# Designing a minibinder against a Knr4/Smi1-like protein

A tyrosine on a loop of the target is the landmark of this site, with side chains from all three helices of the starting binder gathered around it. The target is a Knr4/Smi1-like domain-containing protein from Bacillota, possibly just one domain of it, and the binder has 64 residues. Every structure here is computed, and every binding outcome is a prediction rather than a measurement.

Target sequence: MIEKIFKESLRLAGLLRPRYPQSLGSSISNWEDVFHKLGKPIPKLFRTIYSNVSGTERDIKEQELMDFTPGYRLIHISEIVDESDNIKNILIDEKLYDNEVLIPILGNYSSDYICYYKNNDGEELICSLRNDSGELIVKHNSPEKFLETVCEFYVQGVYFLDSDGYLDYDMDKEHIVGSSINHGIAYWNE

Starting binder: RRRDRMFNLMKLMRERGVDAIPIQQAARENPEARAFLHRLAAAREAGVSDEEIVRALRELEASL

Modelled complex:
């Protein structure tokens, strides 16, 4: 089911930005080897993503091809190890427990991230990690909720292209739709 | 809004004619440029005028 939701998110993005899905590139045959360097089992979310695409290329110049969500790029498979190392430098001196997994999914231009976080109890969460605070803030209660939110933001017109071709969002609609899908998560009530 | 402050800073660049592309590239590659941009975003939230923020952004742009 998560693969179906991911592919639907790309289809919806393509209705707004026809060249965006293709710009993410094809899966590469050795993508699993890149993830094995992280020393943790590959979460299903990342199998779903990198079995289908490679991510946004580092040197891409066209703004409408850059963002998976407004301001945040889908991290290219070639950068996952480096970005994973970078988030260790952002976290405030806390070490993850052995059962915890933290892997960035999306990044902005200033090393803020949207991350997959499997906590010590085995819950799979999606968290915002900001460079300035080093704090993990829960954004979604599951990888499925993350991708369902992206899909619904396209369907409800939360996401749109501005006059310069940038992926942008309607803040009032985001609040309403985001809190409805992600019930009980404080992130959406700010 | 604090969670979107880097996105809003990029929008300010575009509105005021600051070329965001080389600044974004610098922030991806240069920790000092990245830290500078985070300080500008924080200053803007603290009430520093957009004119002063844009002036600082143009200085960064010119140094690239």
């Amino acid at each position: 089911m998560i693969e179906k939701i991911f592919k639907e998110s790309l289809r919806l993005a393509g209705l707004l930005r026809p060249r965006y899905p293709q710009s993410l590139g094809s899966s590469i045959s050795n993508w699993e080897d890149v993830f094995h360097k992280l020393g943790k089992p590959i979460p299903k979310l990342f199998r779903t993503i990198y079995s289908n695409v490679s991510g946004t290329e580092r040197d891409i110049k066209e703004q409408e091809l850059m963002d998976f969500t407004p301001g945040y790029r889908l991290i290219h498979i070639s950068e996952i190890v480096d970005e994973s190392d970078n988030i260790k430098n952002i976290l405030i001196d806390e070490k993850l427990y052995d059962n915890e997994v933290l892997i960035p999914i999306l990044g902005n231009y200033s090393s803020d991230y949207i991350c997959y976080y499997k906590n010590n109890d085995g819950e799979e969460l999606i968290c915002s990690l900001r460079n300035d605070s080093g704090e993990l803030i829960v954004k979604h209660n599951s990888p499925e909720k993350f991708l369902e939110t992206v899909c619904e933001f396209y369907v409800q017109g939360v996401y749109f292209l501005d006059s310069d071709g940038y992926l942008d969002y309607d803040m009032d609609k985001e609040h309403i739709v985001g809190s409805s899908i992600n019930h009980g998560i404080a992130y959406w009530n700010e | 809004r604090r969670r979107d402050r880097m996105f809003n800073l990029m929008k300010l660049m575009r509105e005021r004619g600051v070329d965001a592309i080389p600044i974004q590239q610098a922030a991806r590659e240069n920790p000092e440029a990245r830290a500078f941009l985070h300080r500008l975003a924080a200053a803007r939230e603290a009430g520093v005028s957009d004119e002063e923020i844009v002036r600082a952004l143009r200085e960064l742009e010119a140094s690239l």

That landmark is the target's Tyr109. Mutations are always in the binder, and each candidate is built from and compared with the incumbent, the best design so far.

## R14S and A27G

In helix 1, the binder's Arg14 forms a salt bridge with target Asp162 and rests against Tyr166. Ala27, in helix 2, touches target Tyr109. Evaluated together, R14S and A27G are predicted to help binding, and both carry forward.

Ser14 keeps the Tyr166 contact and hydrogen-bonds to target Asp164, while binder Lys11 takes over the bridge to Asp162. Gly27 only grazes the target, and binder Ile21 now reaches target Lys61 and Met66. Smaller side chains may let the helices settle closer, but neither mutation can be credited alone.

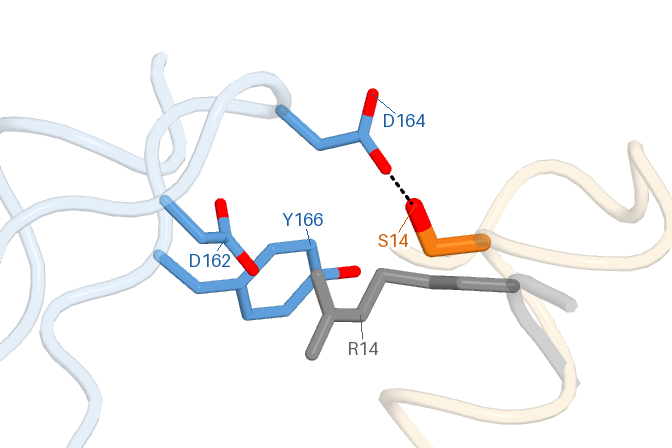
R14S near target Asp162, Asp164 and Tyr166, with the old side chain gray, the new one orange and target residues blue. Only one of the repeated predictions is pictured each time, with dashes for its possible hydrogen bonds; a bond that most other predictions lack is treated as absent in the text.

## R28W

The binder's Arg28, in helix 2, contacts target Tyr109 and bridges to Glu79, but also sits close to the positive charges of target Arg58 and Arg73. With R28W introduced, predicted affinity rises, and this candidate becomes the incumbent.

Trp28 lies against the target's Arg58, Arg73, Gly107, Asn108 and Tyr109. The likely gain is that a broad, neutral ring removes the repulsion and gives the arginines a surface to lean on, outweighing the lost salt bridge.

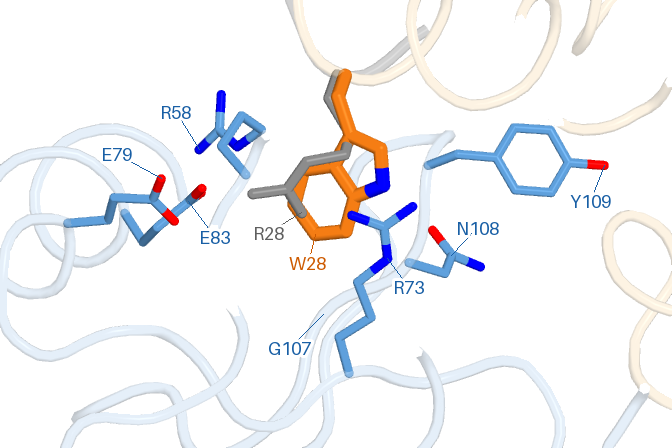
R28W among target Arg58, Arg73, Glu79, Gly107, Asn108 and Tyr109.

## Q25L and W28R

Binder Gln25, in helix 2, only brushes target Arg58 and Asp59, while Trp28 covers the patch just described. When Q25L and W28R enter the incumbent, modelled binding is greatly weakened, so both are dropped.

The model cannot place this candidate reliably, leaving no contacts to read. Restoring Arg28 presumably restores the repulsion. However, earlier designs dock with that arginine, so leucine beside charged target residues probably contributes too.

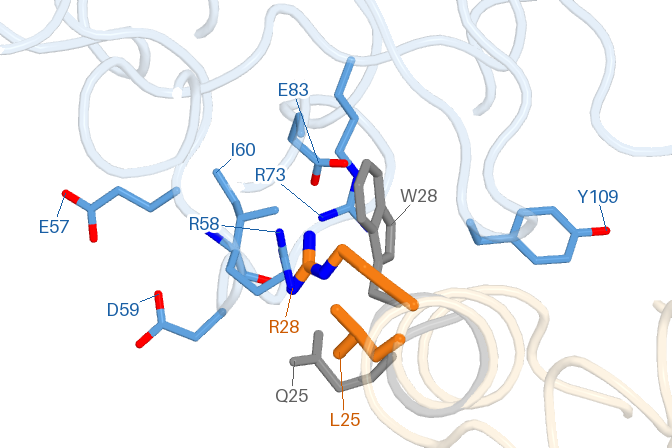
W28R and Q25L overlaid on the incumbent's pose, near target Arg58, Asp59, Arg73 and Tyr109.

## R2T and I21K

In the binder's N-terminal loop, Arg2 bridges to target Asp168 and touches Tyr169 and Met171. Ile21, in helix 2, rests on target Met66. By prediction, R2T and I21K probably leave the binder holding much less tightly, and the incumbent stays.

Thr2 trades those contacts for a backbone hydrogen bond to target Arg130, and Lys21 finds no stable partner. Losing the salt bridge could be responsible, as could putting a positive charge near target Lys61. This pair cannot separate the two.

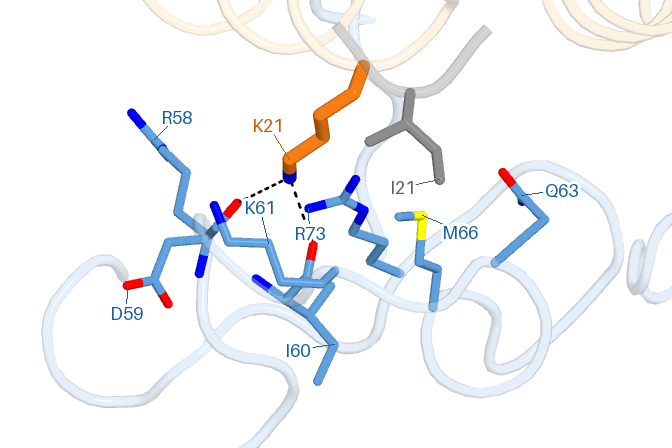
I21K near target Lys61, Gln63 and Met66.

## W28Y

The binder's Trp28 stretches from target Arg58 and Arg73 to Gly107, Asn108 and Tyr109. In the computational screen, W28Y is predicted to weaken binding, so tryptophan stays.

Tyr28 keeps most of these neighbors but no longer reaches Gly107. Elsewhere, binder Lys11 loses touch with target Tyr166. Being aromatic seems insufficient here, and tryptophan's larger ring system probably fills the patch better.

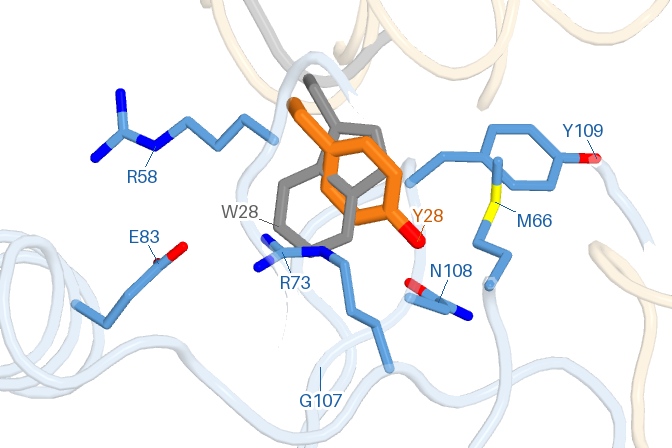
W28Y among target Arg58, Arg73, Gly107, Asn108 and Tyr109.

## R34A and L37R

In helix 3, binder Arg34 lies along target Ser110 and hydrogen-bonds to Ser111, while Leu37 sits against Tyr109. Evaluated as a pair, R34A and L37R are predicted to hurt binding badly, and neither is kept.

No dependable binding mode emerges. Alanine cannot supply the side-chain hydrogen bond, and arginine puts a charge where leucine offered a nonpolar surface to the tyrosine. Either could account for the loss.

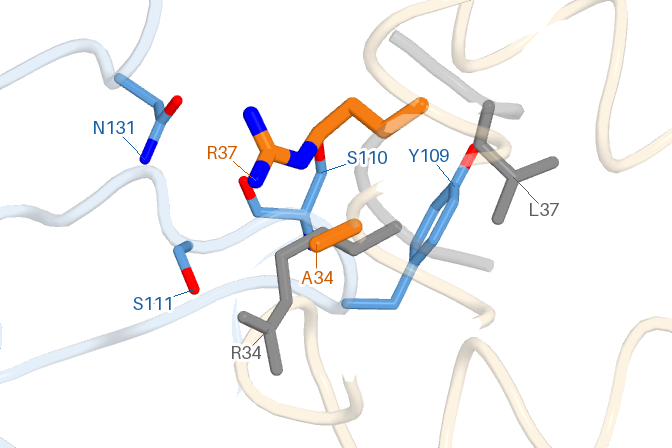
R34A and L37R overlaid on the incumbent's pose, beside target Tyr109, Ser110 and Ser111.

## M6F

Binder Met6, in helix 1, nestles against target Tyr109 and Ser110, with a backbone hydrogen bond to Tyr109. With M6F introduced, computed affinity falls, and methionine stays.

Phe6 touches the same residues, but the hydrogen bond disappears. Despite some new contacts elsewhere, binder Trp28 loses target Gly107 and Asn108, and binder Arg34 loses its bond to Ser111. A rigid ring probably shifts the binder on this loop, where flexible methionine can adapt.

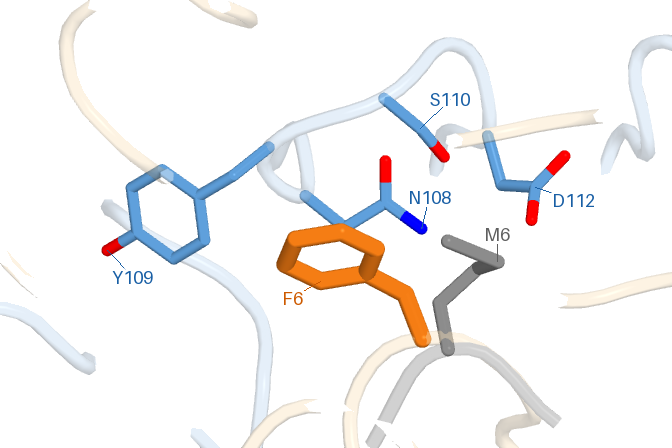
M6F beside target Asn108, Tyr109, Ser110 and Asp112.

## I21V

The binder's Ile21 leans on target Met66. When I21V goes into the incumbent, predicted binding is essentially unchanged, so isoleucine is retained.

Val21 contacts both Met66 and Lys61 of the target. Either branched, nonpolar side chain appears adequate, whereas the lysine tried earlier holds no lasting contact here.

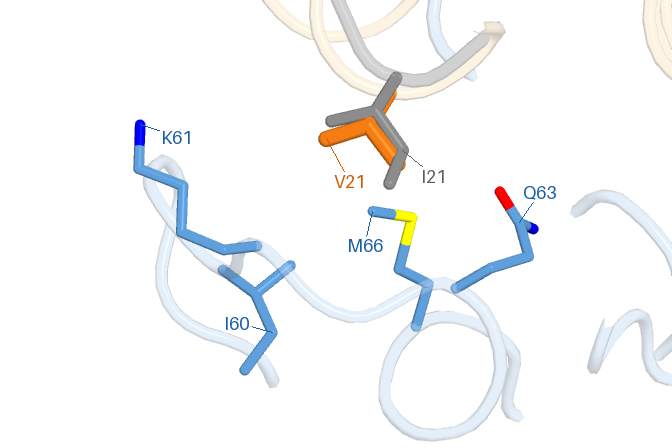
I21V near target Ile60, Lys61, Gln63 and Met66.

## F7Y

Binder Phe7, in helix 1, fits against the target's Pro70, Gly71, Asp168 and Tyr169. The model suggests that F7Y leaves the binder attached less tightly, and it is set aside.

Tyr7 keeps most of the packing and adds hydrogen bonds to target Asp168 and the backbone of Leu167. Meanwhile, binder Arg2 loses its bridge to Asp168 and its contact with Tyr169. The hydroxyl may compete for the aspartate, and shedding its bound water has a cost, so extra hydrogen bonds need not be a net gain.

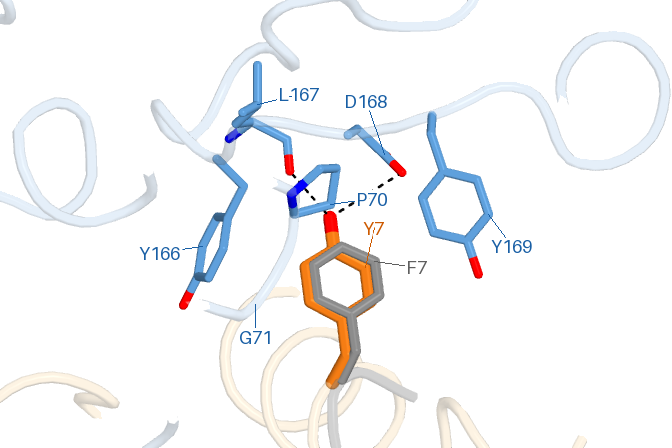
F7Y among target Pro70, Gly71, Leu167, Asp168 and Tyr169.

## H38R

In helix 3, binder His38 touches and hydrogen-bonds to target Ser110 and Asn131. In the screen, H38R is predicted to strengthen binding, making this candidate the incumbent.

Arg38 keeps the bonds to Asn131 and the Ser110 backbone, but not to the serine's side chain. The contacts therefore do not explain the gain. Positive charge may suit a region that includes target Asp112 and Asp132, although no new salt bridge appears.

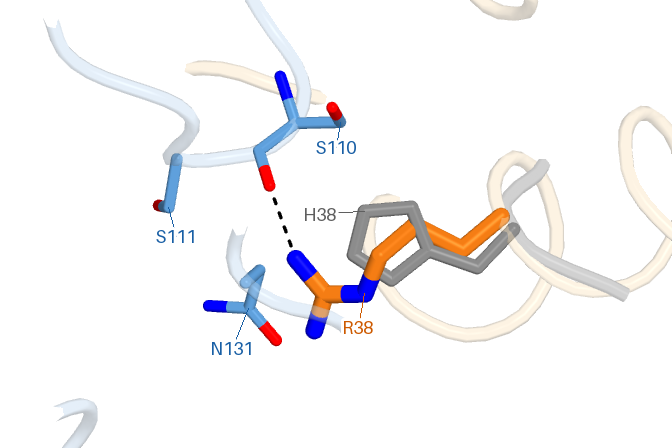
H38R beside target Ser110, Ser111 and Asn131.

## E29F

Binder Glu29, in helix 2, makes only glancing contact with target Arg58. On evaluation, E29F is predicted to hurt binding severely, so glutamate stays.

The candidate has no trustworthy docked structure, and so faint a contact hardly explains the loss. Glutamate may help offset nearby positive charge, or phenylalanine may disturb the binder's own fold.

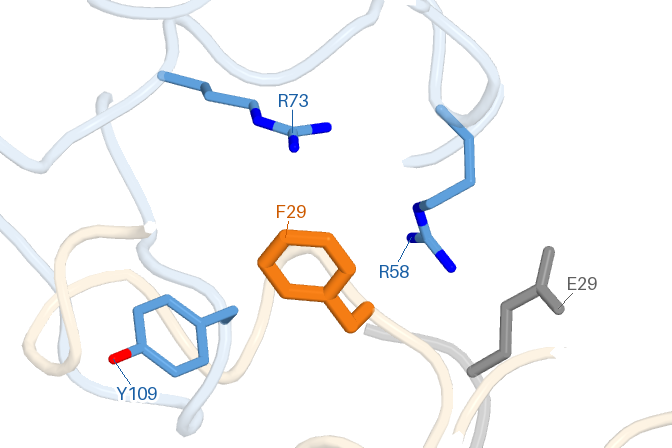
E29F overlaid on the incumbent's pose, near target Arg58, Arg73 and Tyr109.

## D4Q

Asp4, in the binder's N-terminal loop, skims target Pro70, Tyr72 and Asn108. With D4Q introduced, predicted affinity falls sharply, and the mutation is discarded.

Gln4 just grazes target Pro70 and Tyr169, and binder Trp28 loses a backbone hydrogen bond to target Arg58. These small changes leave the size of the drop unexplained. Aspartate often stabilizes the start of a helix, which may be its role here.

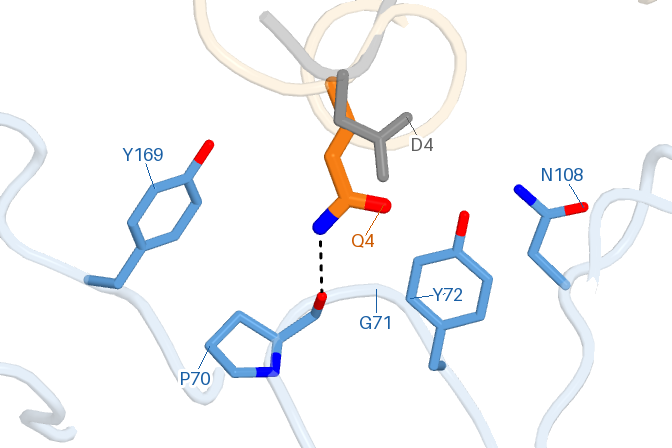
D4Q near target Pro70, Tyr72, Asn108 and Tyr169.

## R34Y

This time binder Arg34, with its contact to target Ser110 and hydrogen bond to Ser111, changes alone. When R34Y enters the incumbent, modelled binding is much weaker, so arginine remains.

The model finds no convincing placement. A stiff ring probably cannot follow the serines as a long, flexible hydrogen-bond donor can. That also fits the earlier candidate with alanine here, although it carries a second mutation.

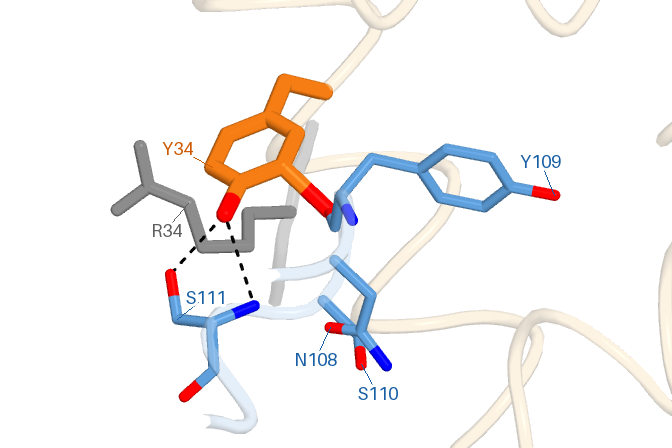
R34Y beside target Asn108, Tyr109, Ser110 and Ser111.

## Q25D

In the current incumbent, binder Gln25 rests against target Arg58. Going by the prediction, Q25D probably leaves the binder holding far less tightly, and it is not adopted.

The docking is too uncertain to interpret. Aspartate might pair with Arg58, but it is shorter than glutamine, less favorable in a helix and liable to repel target Asp59. Taken with the leucine candidate, this suggests a preference for a long, neutral, polar side chain.

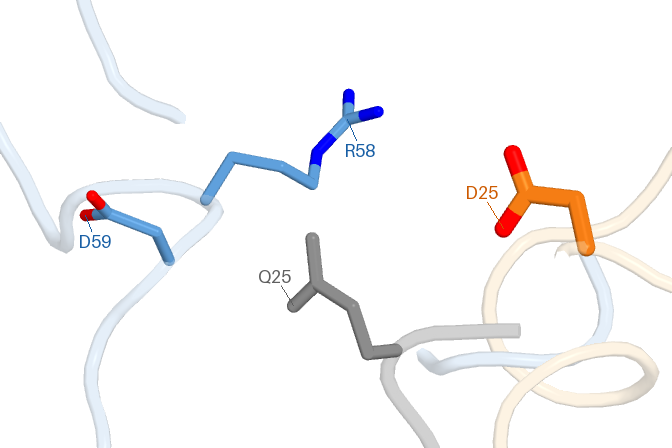
Q25D overlaid on the incumbent's pose, beside target Arg58 and Asp59.

## F7V

The ring of binder Phe7 still sits against target Pro70, Gly71, Asp168 and Tyr169. In the screen, F7V is predicted to weaken binding greatly, so phenylalanine stays.

Val7 scarcely reaches Pro70 and Gly71. Binder Arg3 also leaves target Glu174 and Tyr187 for Asp168 and Tyr169. Valine is probably too small for this spot, which, given the tyrosine result, seems to want a full ring without a polar tip.

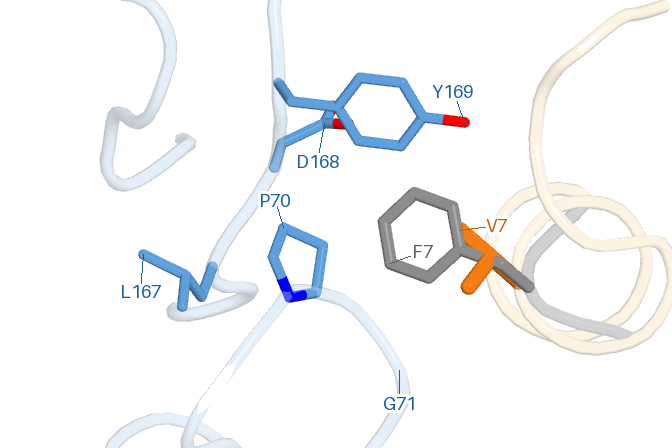
F7V among target Pro70, Gly71, Leu167, Asp168 and Tyr169.

## The resulting design

The best design overall carries R14S, A27G, R28W and H38R. Its interface is modelled with confidence, and it is predicted to bind far better than the starting design.

Final binder: RRRDRMFNLMKLMSERGVDAIPIQQAGWENPEARAFLRRLAAAREAGVSDEEIVRALRELEASL

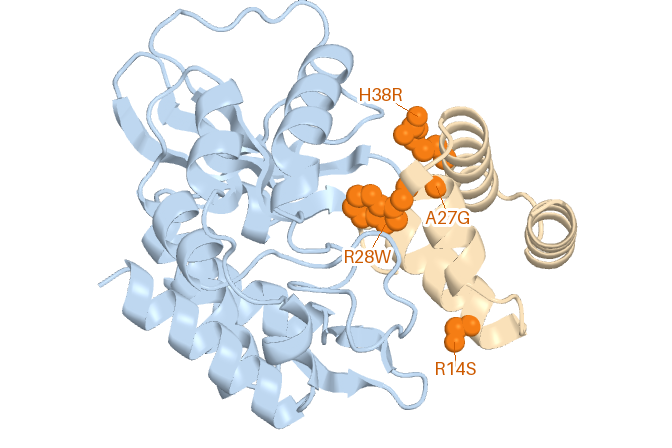
The whole final complex, with the target pale blue, the binder pale orange and side chains that differ from the start as orange spheres.

## What this target wants from a binder

The predictions favor surrounding target Tyr109 with nonpolar side chains: flexible methionine at binder position 6, Met10, Leu37 and tryptophan at 28, which also covers target Arg58 and Arg73. They favor phenylalanine at binder position 7, against target Pro70, Gly71 and Tyr169, and either isoleucine or valine at 21, against target Met66.

Around that core, the models favor arginine at binder positions 34 and 38 for the target's Ser110, Ser111 and Asn131. Binder Arg2, Arg3, Arg5 and Lys11 pair with the target's acidic residues, though none is tested alone. Ser14 and Gly27 are supported only as a pair.

The predictions argue against positive charge at binder position 28, a rigid ring at 6 or 34, and a smaller or hydroxyl-bearing side chain at 7. They also favor keeping binder Asp4, Gln25 and Glu29, whose light contacts understate the predicted cost of the replacements tried.